# Minibinder mutations against a Streptomycetaceae Rieske domain-containing protein

The target is a Rieske domain-containing protein from Streptomycetaceae.

Target sequence: MGSIGTARLLICNGGESALELTVEPWAETHQLLPKQTWVVVTHSPAADGSWSGTLRKNQPLQVDHRPESITVWVNGNCFHLSDADENVIDSADWHCPAQGAFS

Starting binder: LSPEEERDIRFLAKILKRYVKRHRKRYGNGKNLKDAEETFNTVKNFAYNVKGDVRLASFVLYRAAEEVYKEYPGSQLIKYIYYKMREEVEAL

Modelled complex:
């Protein structure tokens, strides 16, 4: 088993209004309330831990921000969404090697 | 169909259903070709990245689109995706 590529992104709603947060390509939508900080984690499907792929130019993550929404594009085969205290909000995978249990 | 193929088809059908429901919520019965094309490219690229084999990914997506189209025959989004995938599978 080779090295697992991991990417981690903190997203904080520093404003005073709720933001709609969507995780693509899974089309999962959540509401990020004012002052909440969430963490998105994804893992590279490549055995060498690289971030090859056609989504978002070989980057692990891309954030598209709009006034009332955030879209997080995830280039791995999984995502894990948690709050700042590591409470799980959502997760999914499709043949993610780092999950092991559900691929 | 292998068990893996059936699981992949069910997974992609679940994803496609989410996009179908979101498209109907946002656009109702209206046509939005740009959104349909963007959604098609998104799910196609997702399947290609995960499966790594164009023929297998196309087959799984085509079968998933067929299943979702049967369930949501009035969806302009899934109709677009299904016929695009039928065309692509036939060209392979």
């Amino acid at each position: 088993m080779g090295s697992i590529g991991t990417a981690r992104l903190l997203i904080c709603n520093g404003g005073e209004s709720a933001l709609e947060l969507t995780v693509e390509p899974w089309a999962e939508t959540h509401q990020l309330l004012p002052k909440q900080t969430w963490v998105v984690v994804t893992h590279s499907p490549a055995a060498d831990g690289s971030w090859s792929g056609t989504l978002r130019k070989n980057q692990p993550l891309q954030v598209d921000h709009r006034p009332e929404s955030i879209t997080v594009w995830v280039n791995g085969n999984c995502f894990h969404l948690s709050d700042a205290d590591e409470n799980v909000i959502d997760s999914a995978d499709w043949h993610c090697p780092a999950q092991g249990a559900f691929s | 169909l292998s068990p893996e193929e059936e699981r992949d088809i069910r997974f992609l059908a679940k994803i496609l259903k989410r996009y179908v429901k979101r498209h109907r919520k946002r656009y109702g019965n209206g046509k939005n070709l740009k959104d349909a094309e963007e959604t098609f490219n998104t799910v196609k690229n997702f399947a290609y990245n995960v499966k790594g084999d164009v023929r297998l990914a196309s087959f799984v997506l085509y079968r998933a689109a067929e299943e979702v189209y049967k369930e949501y025959p009035g969806s302009q989004l899934i109709k677009y995706i299904y016929y695009k995938m039928r065309e692509e599978v036939e060209a392979l």

All structures and outcomes here are computed predictions, not laboratory measurements.

## D8Y+F11L+R22N

This variant changes three residues on the binder's first helix. Asp8 hydrogen-bonds to target Trp94 and His95, Phe11 rests against that tryptophan, and Arg22 forms a salt bridge with target Glu24. The combination ranks far worse than the starting design and cannot be placed reliably on the target. Lost polar contacts are a plausible cause, though no single mutation can be blamed.

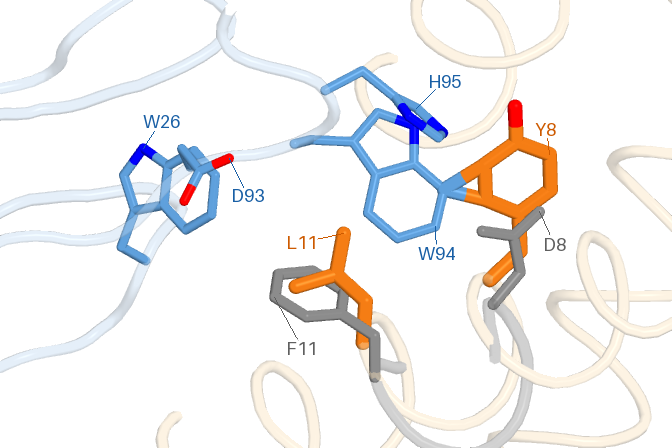
Binder mutations D8Y+F11L near target Trp94 and His95, with old side chains gray, new ones orange and target residues blue. In every panel, a dashed line is a polar contact in that particular model; the description keeps to bonds found in a majority of the models.

## F11R+R22H+V50F

Again from the start, binder Phe11 and Arg22 change, now with Val50, which touches target Asn77, Trp94 and His95 from the second helix. The predicted loss is large. No dependable binding mode emerges; a charge beside the tryptophan, a broken salt bridge or crowding by phenylalanine could each contribute.

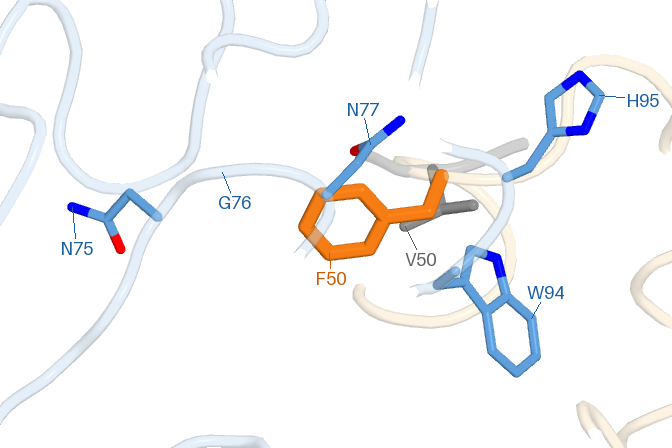
V50F beside target Asn77, Trp94 and His95.

## D8E+R18I

Binder Asp8, the partner of target Trp94 and His95, grows by a methylene. Isoleucine replaces Arg18, which pairs with target Glu28 and hydrogen-bonds to the backbone of target Trp26. This scores far below the starting design, with its placement uncertain. Isoleucine cannot make arginine's polar contacts, and glutamate may overreach.

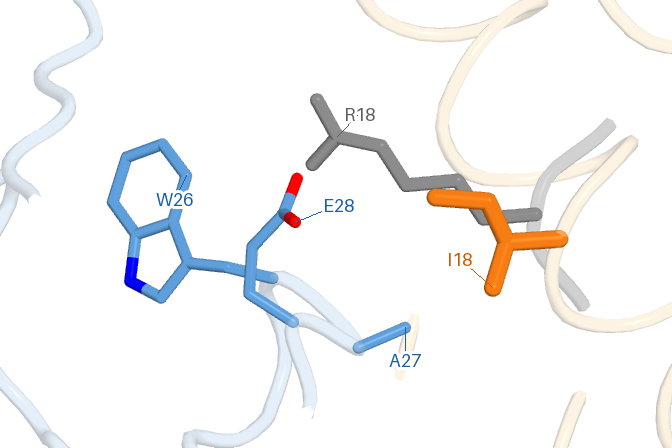
R18I near target Trp26, Ala27 and Glu28.

## F46I+V50I

Two second-helix residues become isoleucine: Phe46, which lies against target Pro25, Trp26 and Trp94, and Val50, also against Trp94. The pair is predicted to weaken binding greatly. There is no trustworthy complex to inspect, but a branched side chain may substitute poorly for a flat ring among these target rings.

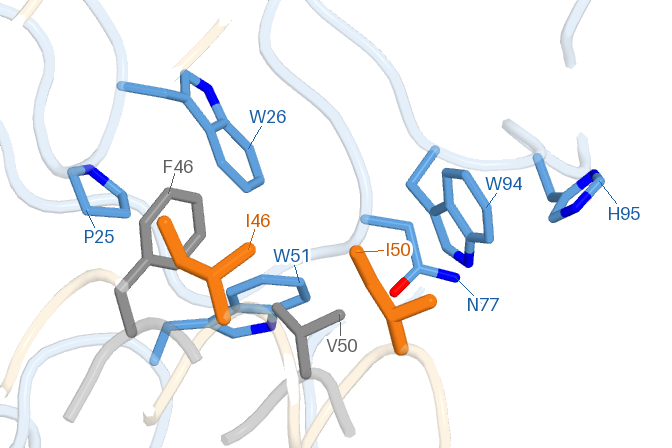
F46I+V50I with target Pro25, Trp26, Asn77 and Trp94.

## K51L

Lys51, on the binder's second helix, only grazes target Trp94 and His95. Leucine here brings a predicted gain, and this variant becomes the current lead. Leu51 settles against Trp94, probably extending the nonpolar cover around its indole.

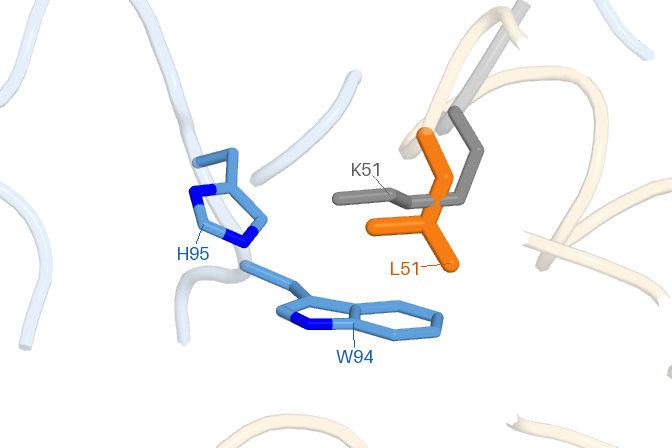
K51L beside target Trp94 and His95.

## N45Q

Binder Asn45, which touches target Leu55 from the second helix, lengthens to glutamine. Predicted affinity is essentially unchanged, so the current lead keeps asparagine. Gln45 meets the same leucine, suggesting that the extra reach adds little.

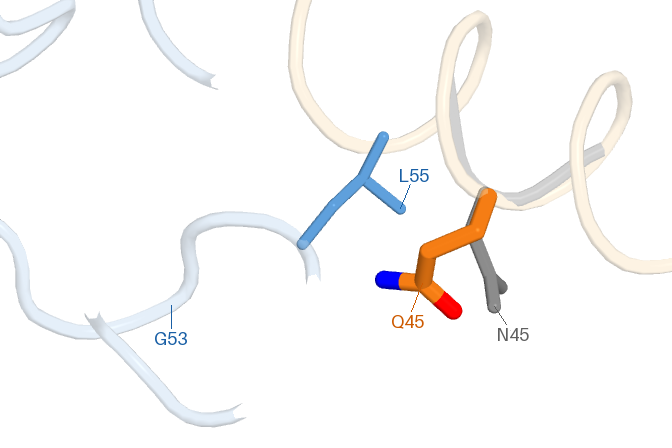
N45Q near target Gly53 and Leu55.

## R10E+F11Y+K14E

On the first helix, Arg10 and Lys14, neither in consistent contact with the target, become glutamates, while Phe11, against target Trp94, acquires a hydroxyl. The variant ranks better, and all three mutations join K51L in the current lead.

Tyr11 keeps the Trp94 contact and hydrogen-bonds to target Trp26 and the backbone of target Asp93. Binder Tyr19 also gains packing against target Pro25. The hydroxyl is an attractive explanation, but its effect is not separated from the charge reversals.

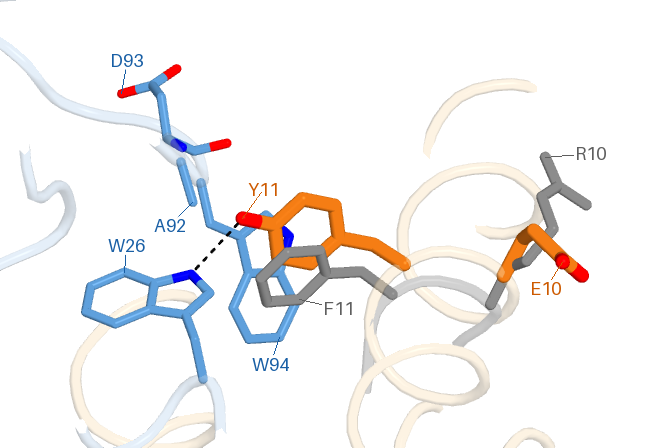
R10E+F11Y with target Trp26, Asp93 and Trp94.

## R22N

Binder Arg22, the salt-bridge partner of target Glu24, now changes alone. With asparagine, predicted affinity decreases sharply from the current lead, and the binder has no well-defined position. A short, neutral amide cannot replace the ion pair, which is probably an important anchor.

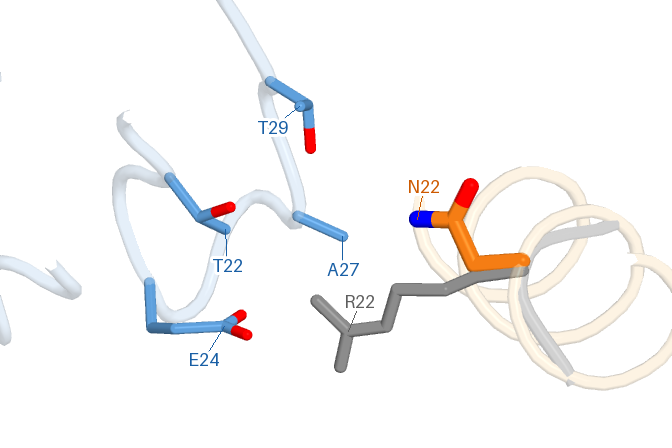
R22N, with the variant superimposed on the earlier design's pose, near target Glu24 and Ala27.

## Y19W

Tryptophan replaces first-helix Tyr19, which lies along target Glu24, Pro25 and Ala27 and hydrogen-bonds to Glu24 and the Pro25 backbone. The variant ranks about level with the current lead and is not kept. Trp19 retains the packing and backbone bond and reaches target Trp73, but the Glu24 bond goes, as does binder Thr42's contact with Pro25. These changes may simply cancel.

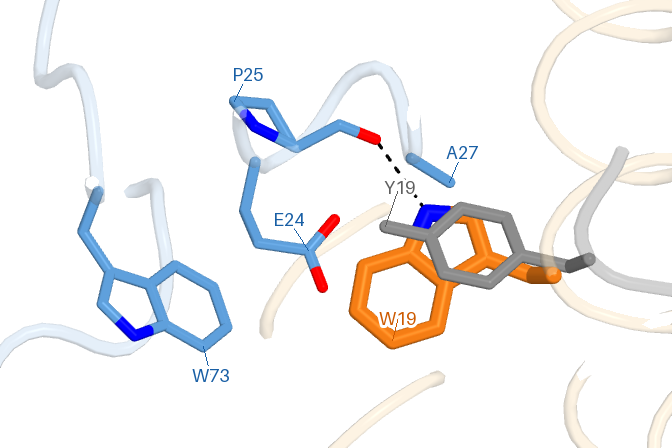
Y19W among target Glu24, Pro25, Ala27 and Trp73.

## F46Y+N49Y

Tyrosines replace binder Phe46, seated against target Pro25, Trp26 and Trp94, and binder Asn49, which just brushes target Ala47 and Asp48. The result is a large predicted loss.

Tyr46 keeps those neighbours and adds target Trp51 and a hydrogen bond to the target's Asn77 backbone. Tyr49 meets target Ala46, Trp51 and Gly76 and also bonds to Asn77. These added contacts do not explain the outcome.

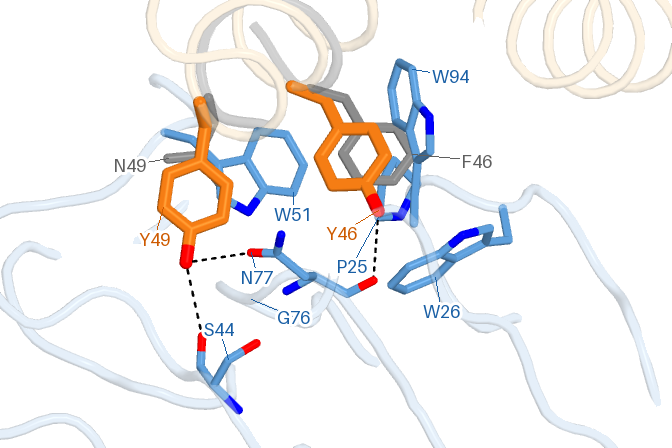
F46Y+N49Y with target Trp26, Trp51, Asn77 and Trp94.

## D8F+T42N+N49Q

This variant replaces binder Asp8, bonded to target Trp94 and His95, the peripheral Asn49, and second-helix Thr42, which touches target Pro25 and Trp73 and bonds to the target's Ser52 backbone. It scores far below the current lead and yields no convincing complex. Phenylalanine's inability to make aspartate's hydrogen bonds may matter, although the other mutations could too.

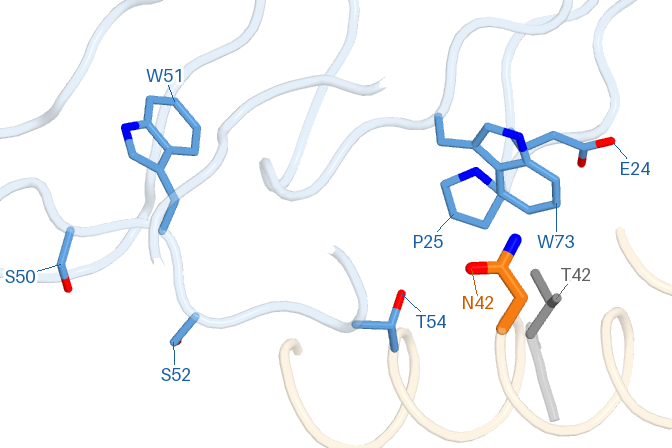
T42N near target Pro25, Ser52 and Trp73.

## F46Y

Here the only change is a hydroxyl on binder Phe46, amid target Pro25, Trp26 and Trp94. It is predicted to weaken binding substantially. Tyr46 retains the packing and hydrogen-bonds to Trp26, while binder Tyr11 loses its bond to the target's Asp93 backbone. The hydroxyl may be costly to bury or may disturb Tyr11, and this mutation could suffice to explain F46Y+N49Y.

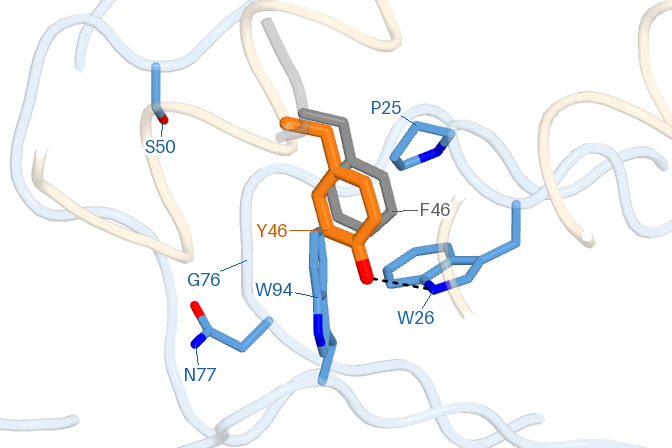
F46Y among target Pro25, Trp26 and Trp94.

## D8F+Y19N+T42Q

Three binder residues change: Asp8 at target Trp94 and His95, Tyr19 at target Glu24, Pro25 and Ala27, and Thr42 at target Pro25, Ser52 and Trp73. The variant ranks far worse than the current lead.

The binder shifts. Of those contacts, Phe8 keeps only packing against Trp94, Asn19 the Pro25 backbone bond, and Gln42 the Trp73 contact. Binder Leu12 and Phe46 leave target Trp94, and binder Arg18 leaves target Ala27, suggesting that the combination unseats the wider interface.

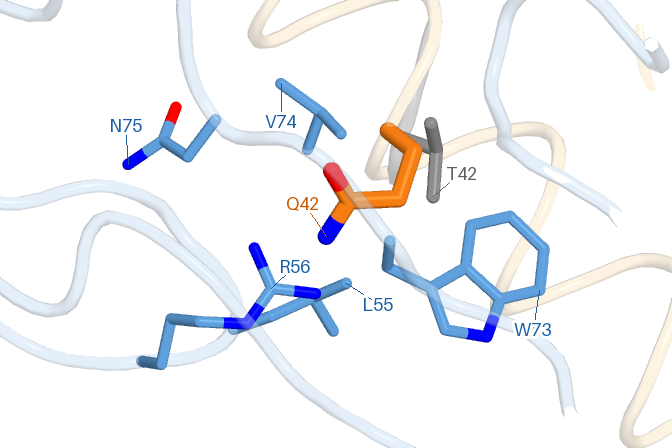
T42Q, with the old binder superimposed on the new pose, near target Leu55 and Trp73.

## E4Q+A36E

Glu4, early in the first helix and only skimming target His95, becomes glutamine; second-helix Ala36, with no persistent target contact, becomes glutamate. Predicted affinity increases, and both mutations enter the current lead. Gln4 hydrogen-bonds to His95, while binder Thr42 loses contact with target Pro25. The amide may suit the histidine better, though an indirect contribution from Glu36 cannot be excluded.

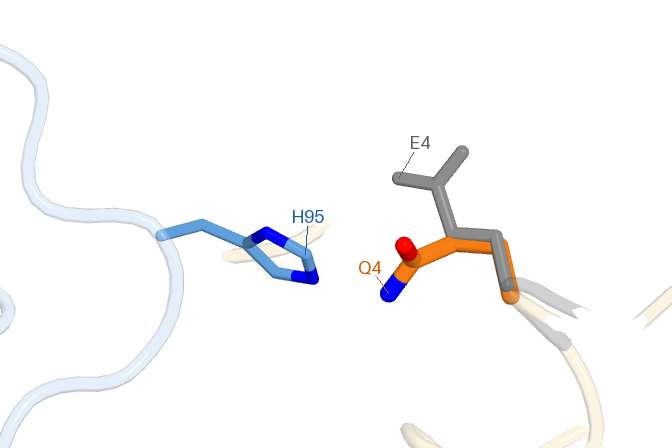
E4Q beside target His95.

## Y11F+L51M

Binder Tyr11, bonded to target Trp26 and Asp93, reverts to phenylalanine, and binder Leu51, against target Trp94, becomes methionine. Relative to the current lead, this is a large predicted loss. Both new residues touch Trp94, but the tyrosine's hydrogen bonds vanish, and binder Arg18 and Tyr19 lose packing against target Glu28 and Pro25, respectively. That fits a useful role for the hydroxyl, although methionine may share the blame.

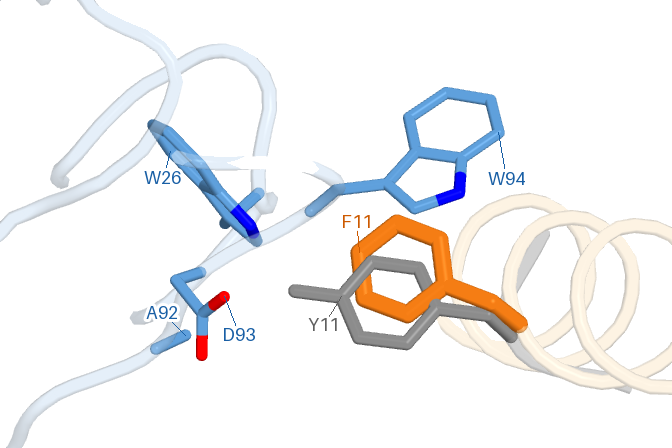
Y11F near target Trp26, Asp93 and Trp94.

## F46I

Isoleucine alone replaces binder Phe46 at target Pro25, Trp26 and Trp94. The variant scores far below the current lead, and its docking is unresolved. Since tyrosine also fares badly, the site seems to prefer a flat ring without a polar tip.

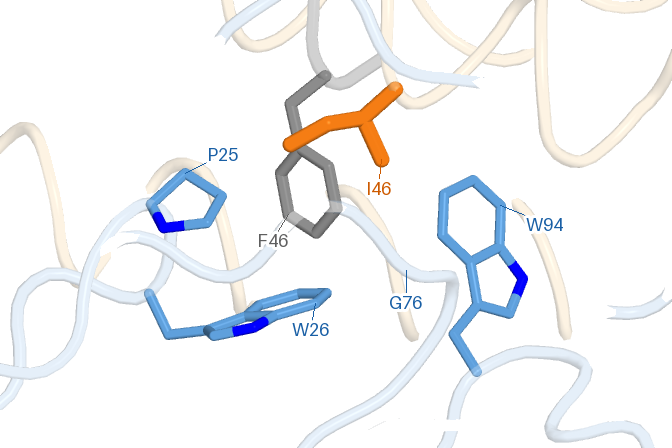
F46I among target Pro25, Trp26 and Trp94.

## The final design and what the target wants

The best design carries E4Q+R10E+F11Y+K14E+A36E+K51L. It ranks far better than the start, and its interface is predicted with confidence.

Final binder: LSPQEERDIEYLAEILKRYVKRHRKRYGNGKNLKDEEETFNTVKNFAYNVLGDVRLASFVLYRAAEEVYKEYPGSQLIKYIYYKMREEVEAL

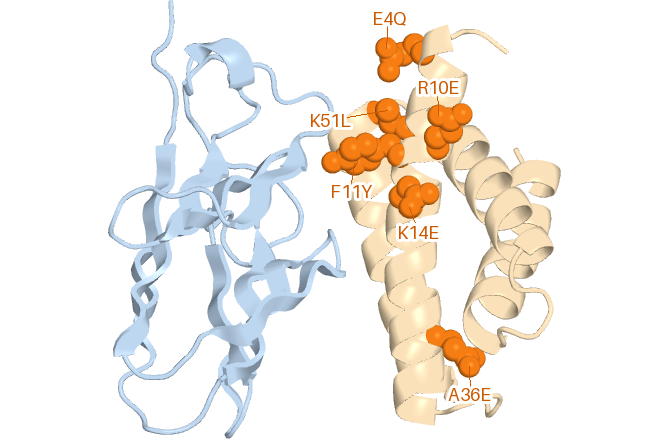
The final complex, with the target pale blue, the binder pale orange and side chains that differ from the start as orange spheres.

The predictions favor a nonpolar surface around the target's loop residues Pro25, Trp26 and Trp94. Binder Phe46 touches all three, with Leu12, Val50 and Leu51 against Trp94 and Ile15 against Trp26. Leucine outranks lysine at position 51, while positions 12 and 15 are untested.

Around this core, they favor well-placed polar groups, most clearly binder Arg22 opposite target Glu24. Combined mutations also support binder Tyr11 bridging target Trp26 and Asp93, Arg18 at target Glu28, Asp8 at target Trp94 and His95, and Gln4 at target His95. Binder position 19 accepts tyrosine or tryptophan, and position 45 asparagine or glutamine.

They disfavor removing the Arg22 salt bridge, replacing Phe46 with isoleucine or tyrosine, and combinations that strip away the first helix's hydrogen bonds. Extra contacts alone do not guarantee a predicted gain: an added hydroxyl accompanies one at binder position 11, yet brings a large predicted loss at position 46.